How can a small helical protein grip a surface where a few hydrophobic side chains lie exposed among acidic residues and polar loops? That is the problem posed by this site on a DUF6924 domain-containing protein from Actinomycetes. All structures and binding effects described here are predicted by computation, not measured in a laboratory.

Target sequence: MTKLLPETPAVPVVRTDFSDQAAWERVKAGIGWVTPDEFKADVTFVDDPTFEGVPVADLLERLPKGGGHALLLVVDETTIRSPEYPVLVVDLGSEPDPEDDWPGEPAGRSFRALPHTIQEIENNLSIANMDWEEFADDVDDDGVRRQHMLYGGVENLADAKAVG

Starting minibinder, 78 residues: SEEEARREAAKRELRRILEEIEAGDLDRLSPAERRFIFRVLDLLEKVARGSPEALASFRPERPELRRKLERVRRKLRQ

Backbone model:
Amino acid sequence: MTKLLPETPAVPVVRTDFSDQAAWERVKAGIGWVTPDEFKADVTFVDDPTFEGVPVADLLERLPKGGGHALLLVVDETTIRSPEYPVLVVDLGSEPDPEDDWPGEPAGRSFRALPHTIQEIENNLSIANMDWEEFADDVDDDGVRRQHMLYGGVENLADAKAVG
Amino acid sequence: SEEEARREAAKRELRRILEEIEAGDLDRLSPAERRFIFRVLDLLEKVARGSPEALASFRPERPELRRKLERVRRKLRQ
């Protein structure tokens, strides 16, 4: 039986690469950065080896129904093997809403983002304060979002032990 | 400008909806709904205090934010 992702109270961060525990810890610290204005990404880390190597398309099928999250975060081989630890950010779309004649949007589009930028991405997408495109279209030429809209690059963080 | 007026009107409407929600029985909301409400309230409080991060990110004119708040309001009115 294929194991489903657990229901999580906050946005799931699913670990799919288990080759480097120290890198995983650094990624978690970067995602967990608390801004000077006391904002933080509201996430739940899913650190379960049964998800090792599972591709995103399969993870999407394993999401619990009614989970209600706007996005899924994946820490995969690309994240762990890259010195900047680019996290995969996956749009979970939206469900149909008959009261608004809203057909919903499919899940599956994605982009990469450095761990310290996850705070603004999660905060704003989870409450529908900004659109997906405002982040996904603001990536560098290699498809990675590196700049926090207020605090800039990882090198500008005073108090964070963010990955970088 | 007309855009600034629209933004301010949206901000007032969101605050009005949130005040109604806060006056309701929050124990009737799911944990996810309560988390959503408190996150929007925290954002608005930080805007009111002049937080640079909150001011840079807040988009009160977003119809989907309004729609999510209205859904919670409707649940509390049942």

At the start, binder helix 2 lies against target F39 and I127, helix 3 meets the loop around target D37, and helix 4 reaches target D97, E99 and D100. Each candidate is made from the baseline, the best design so far, and compared with it.

## Candidate 1

What follows from R to W at position 35, in binder helix 2?

Prediction: A large predicted loss. Binder R35 forms a salt bridge with target D42 and a hydrogen bond to the backbone of target P9. Tryptophan cannot supply that charge, which may matter, but the candidate's placement is too uncertain to assign new contacts.

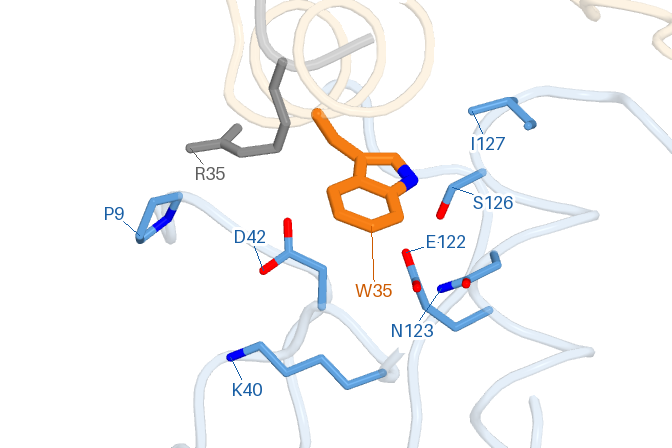
R to W at position 35, with the old side chain gray, the new one orange, and target residues including P9 and D42 blue. Dashes in these pictures mark polar contacts in a single prediction; the text follows the consensus of the predictions, so the two can differ.

## Candidate 2

How does R to Y at position 59, in the loop after binder helix 3, fare?

Prediction: Predicted affinity is far lower. Binder R59 rests against target N129 and M130 and pairs with target E134. A rigid, neutral ring may suit this spot poorly, though no reliable bound structure emerges to show why.

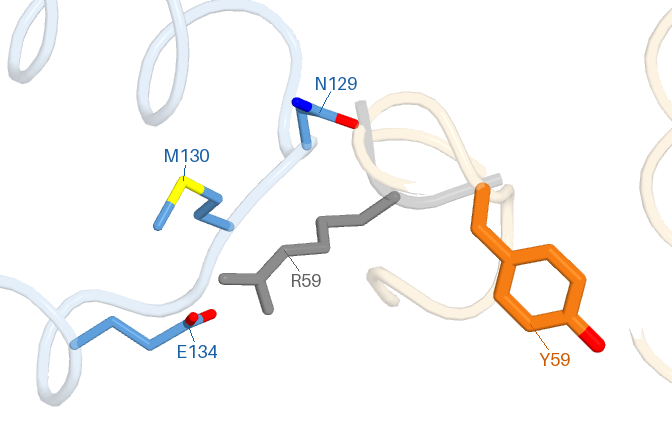
R to Y at position 59, overlaid on the earlier design's pose, with target N129, M130 and E134.

## Candidate 3

What does E to S at position 64, in binder helix 4, do?

Prediction: It is expected to help, and S64 joins the baseline. The glutamate only grazes target A128, whereas serine settles against it. Binder L65 gains a backbone hydrogen bond to the same residue, and binder R62 trades contacts with target A128 and N129 for a salt bridge to target E134. A small, neutral side chain plausibly fits better beside this acidic region.

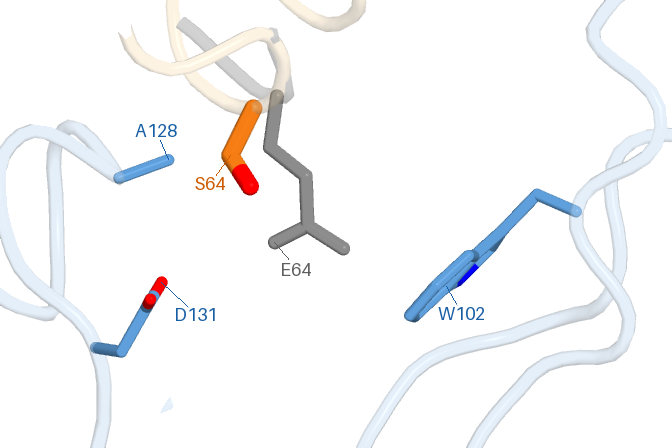
E to S at position 64, with target W102, A128 and D131.

## Candidate 4

Does E to Q at position 53, in binder helix 3, matter?

Prediction: This is a predicted gain, and Q53 is carried forward. Both residues hydrogen-bond to target T35, Q119 and Y151, but glutamate puts a negative charge beside target D37. The amide keeps those bonds, adds packing against target Y151 and presumably relieves the repulsion.

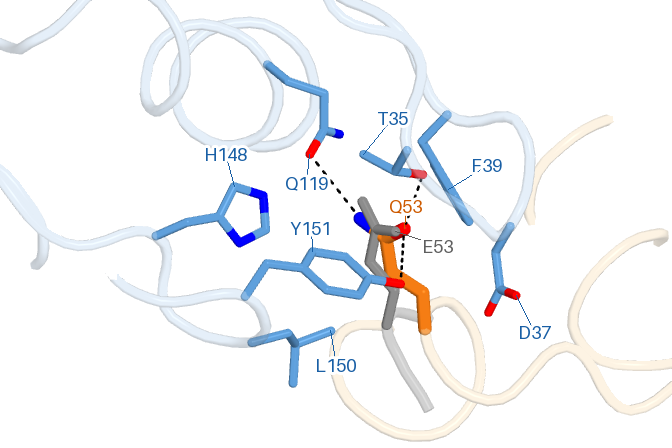
E to Q at position 53, with target T35, D37, Q119 and Y151.

## Candidate 5

What is the effect of L to S at position 65, in binder helix 4?

Prediction: The candidate is expected to be a weaker binder. The backbone bond from binder L65 to target A128 gives way to contacts with target N129, M130 and D131. Meanwhile, binder S64 loses its hydrogen bond to target A128, and binder R62 its salt bridge to target D131. Leucine may hold this segment in a more favorable position.

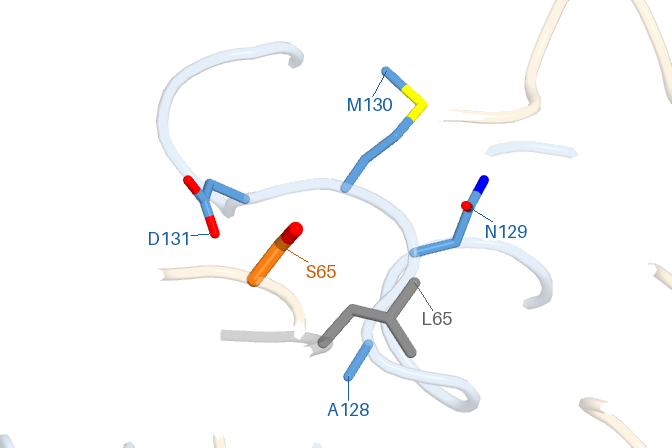
L to S at position 65, with the old binder overlaid on the new pose, near target A128, N129, M130 and D131.

## Candidate 6

How does the binder respond to A to K at position 54, in helix 3?

Prediction: The substitution is expected to hurt badly. Lysine keeps alanine's contact with target F39 and adds a salt bridge to target D37, but neighboring binder Q53 loses its hydrogen bonds to target T35 and D37. The longer side chain seems to disrupt more than its charge repays.

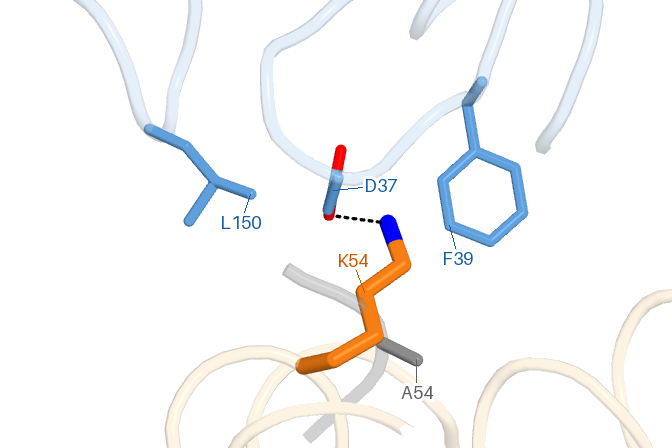
A to K at position 54, with target D37, F39 and L150.

## Candidate 7

What about R to K at position 39, in binder helix 2?

Prediction: Predicted affinity is essentially unchanged, and the baseline keeps arginine. Both side chains pair with target E122 and lie against target I127. Lysine packs against target S126 instead of hydrogen-bonding to it and adds a salt bridge to target D42, so either long cation appears adequate.

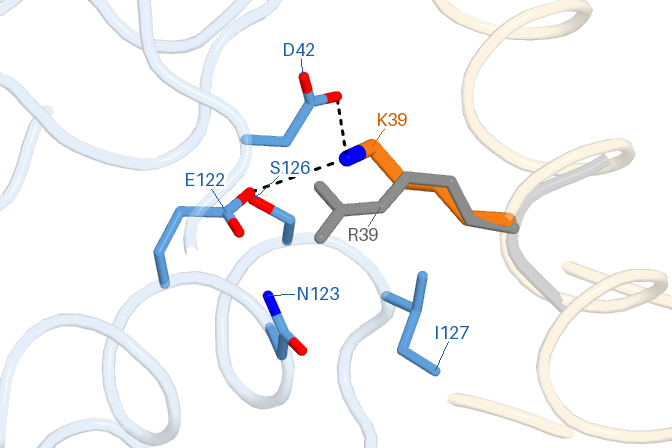
R to K at position 39, with target D42, E122, S126 and I127.

## Candidate 8

What happens when Q to S at position 53 accompanies L to S at position 65?

Prediction: Together they give a large predicted loss. Binder S53 hydrogen-bonds to target D37 and Y151 but no longer reaches target T35, Q119 or L150. Binder S65 bonds to target D131, and the link to target A128 disappears. Because the position 65 substitution alone costs less, shortening residue 53 probably adds to the damage.

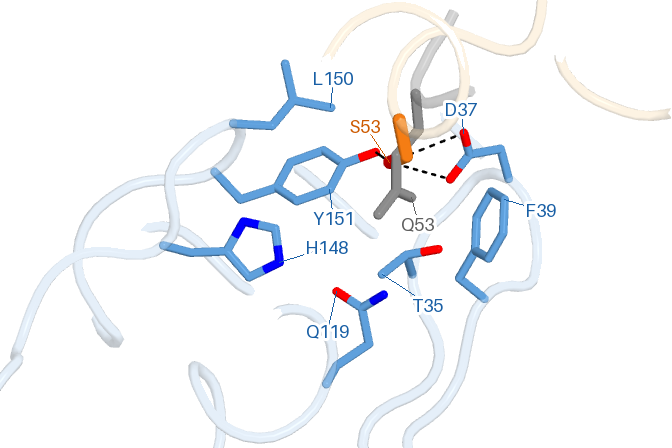
Q to S at position 53, with target T35, D37, Q119, L150 and Y151.

## Candidate 9

How do A to E at position 32, in helix 2, and P to R at position 63, in helix 4, fare together?

Prediction: The candidate is expected to be a stronger binder, and both substitutions enter the baseline. Neither original residue has a steady contact with the target. Binder E32 now brushes target G68, while binder R63 forms a salt bridge with target D100, a partner that binder R71 gives up. Elsewhere, binder R49 pairs with target E38, and binder R59 releases target E134. The new charge pairs may explain the result, but neither substitution is tested alone.

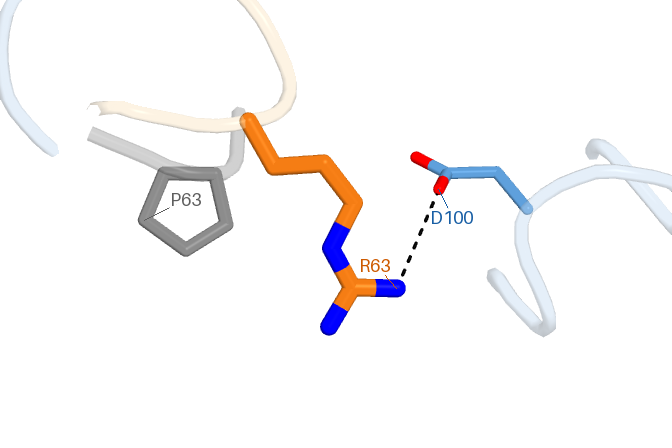
P to R at position 63, with target D100.

## Candidate 10

What comes of R to M at position 67, in binder helix 4?

Prediction: No clear change in affinity is predicted, so R67 stays. Methionine still lies against target D100 but cannot form arginine's salt bridge. That bridge seems dispensable, perhaps because binder R63 also pairs with this aspartate.

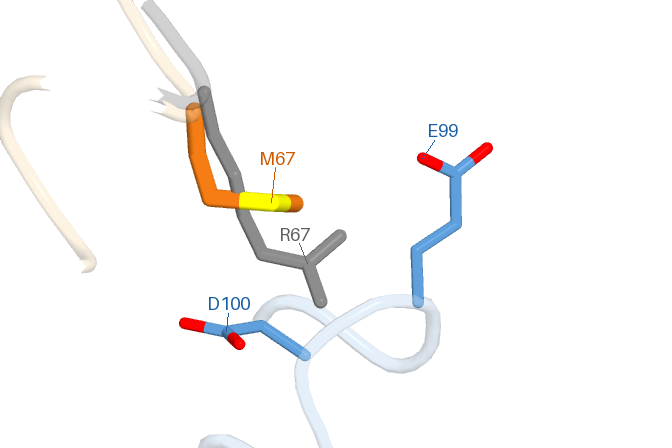
R to M at position 67, with target E99 and D100.

## Candidate 11

In binder helix 2, what do R to A at position 35 and F to V at position 36 do?

Prediction: Predicted affinity is lower. Alanine gives up the salt bridge to target D42 and the hydrogen bond to target P9, while valine retains contact with target I127. The lost arginine contacts are a likely cause, although the smaller hydrophobic side chain could contribute too.

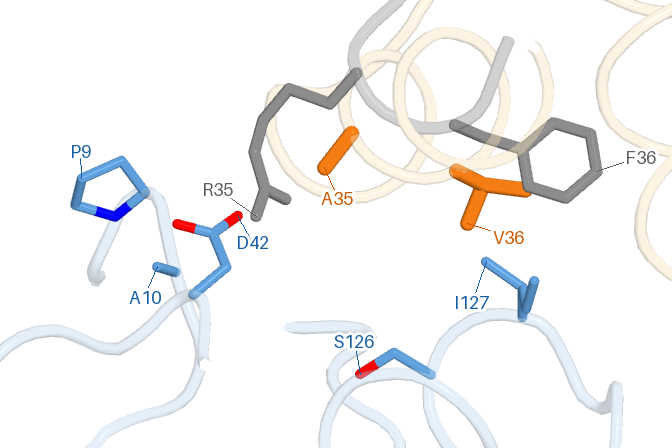
R to A at position 35 and F to V at position 36, with target P9, D42 and I127.

## Candidate 12

How does D to L at position 42, in binder helix 2, turn out?

Prediction: A much weaker binder is expected. Binder D42 only skims target F39, and leucine finds no lasting contact. The salt bridges from binder R49 to target E38 and from binder R63 to target D100 disappear, but the local contacts do not explain so large an effect.

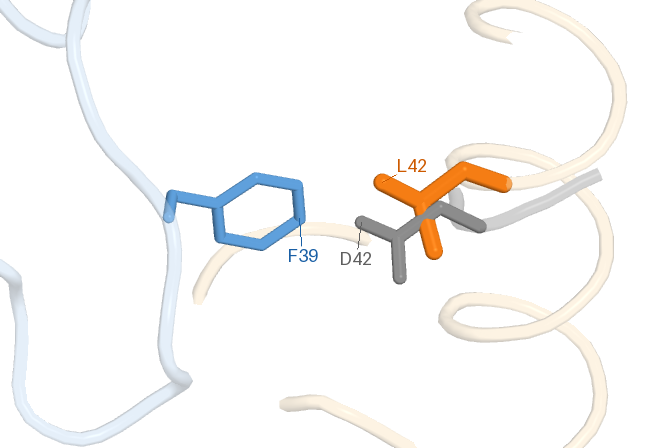
D to L at binder position 42, with target F39.

## Candidate 13

What results from K to E at position 68, in binder helix 4?

Prediction: The reversal is expected to hurt. Lysine lightly touches target S126, and glutamate makes an equally faint contact with target A128. These contacts explain little, though added negative charge near an acidic target may be unfavorable.

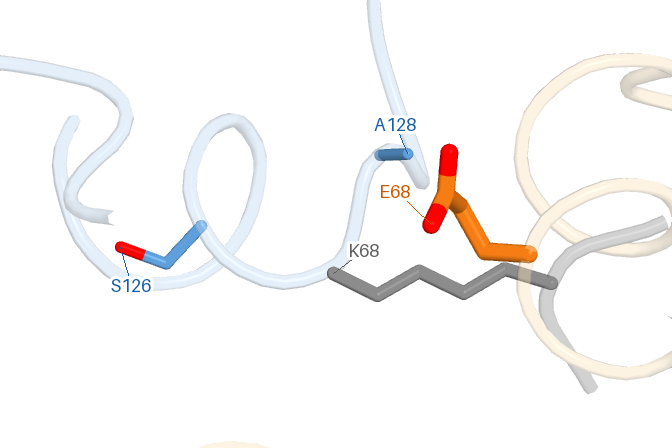
K to E at position 68, with target S126 and A128.

## Candidate 14

In binder helix 3, how do P to E at position 52 and Q to E at position 53 combine?

Prediction: The pair brings a predicted loss. Binder E52 makes a backbone hydrogen bond to target D37, which proline hardly contacts. Binder E53 swaps a hydrogen bond to target Q119 for one to target Y151 and restores the like charge beside target D37. Repulsion would agree with candidate 4, but the share due to replacing proline is unknown.

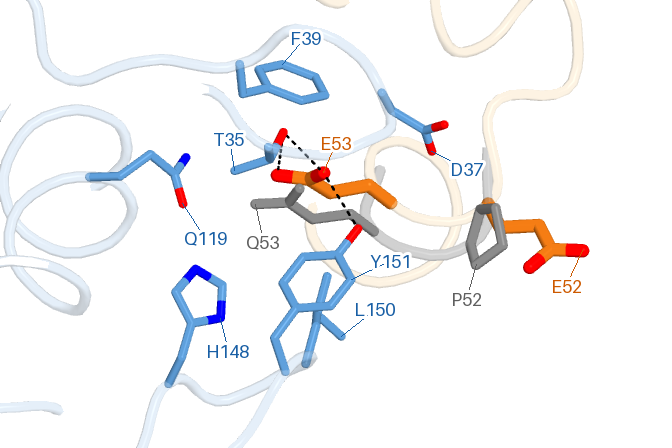
P to E at position 52 and Q to E at position 53, with target T35, D37, Q119 and Y151.

## Candidate 15

What does R to H at position 49, in binder helix 2, change?

Prediction: Predicted affinity is lower, so R49 stays. Arginine forms a salt bridge with target E38, whereas histidine makes no consistent contact. Shorter and mostly neutral, it probably lacks both the reach and the charge.

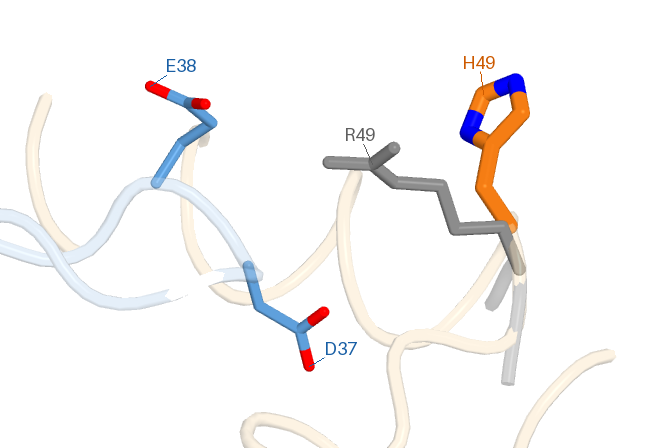
R to H at position 49, with target D37 and E38.

## The resulting design

Candidate 9 is the best overall, with a large predicted gain over the start. It carries A to E at position 32, E to Q at position 53, P to R at position 63 and E to S at position 64.

Final sequence: SEEEARREAAKRELRRILEEIEAGDLDRLSPEERRFIFRVLDLLEKVARGSPQALASFRPERRSLRRKLERVRRKLRQ

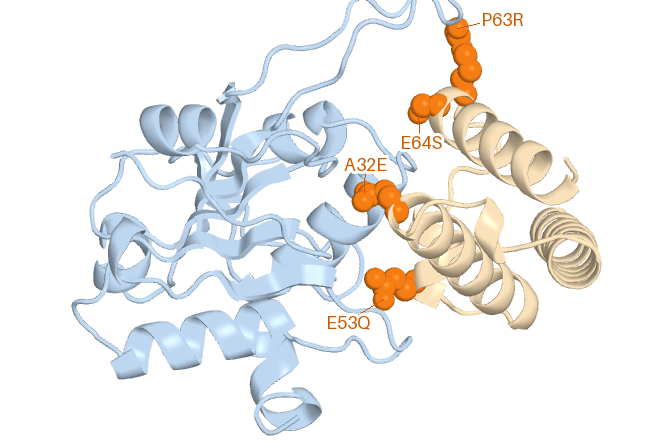
The final complex, with the target pale blue, the binder pale orange and side chains that differ from the start as orange spheres.

## What this target wants

The predictions favor hydrophobic contacts surrounded by long, positive side chains. Binder F36 covers target I127, while binder L43 and A54 meet target F39. Arginines at binder positions 35, 49, 62, 63 and 71 pair with target acids. Lysine serves about as well as arginine at position 39, as does methionine at position 67.

Against the target's loops, the predictions favor neutral binder residues of suitable size: glutamine at 53 for its reach and hydrogen bonds, alanine at 54, and serine at 64 followed by leucine at 65. They disfavor the aromatic replacements tried at 35 and 59, negative charge at 53 or 68, leucine at 42 and histidine at 49. Even on this acidic surface, positive charge appears to need room, since lysine at 54 makes a salt bridge yet is expected to weaken binding sharply.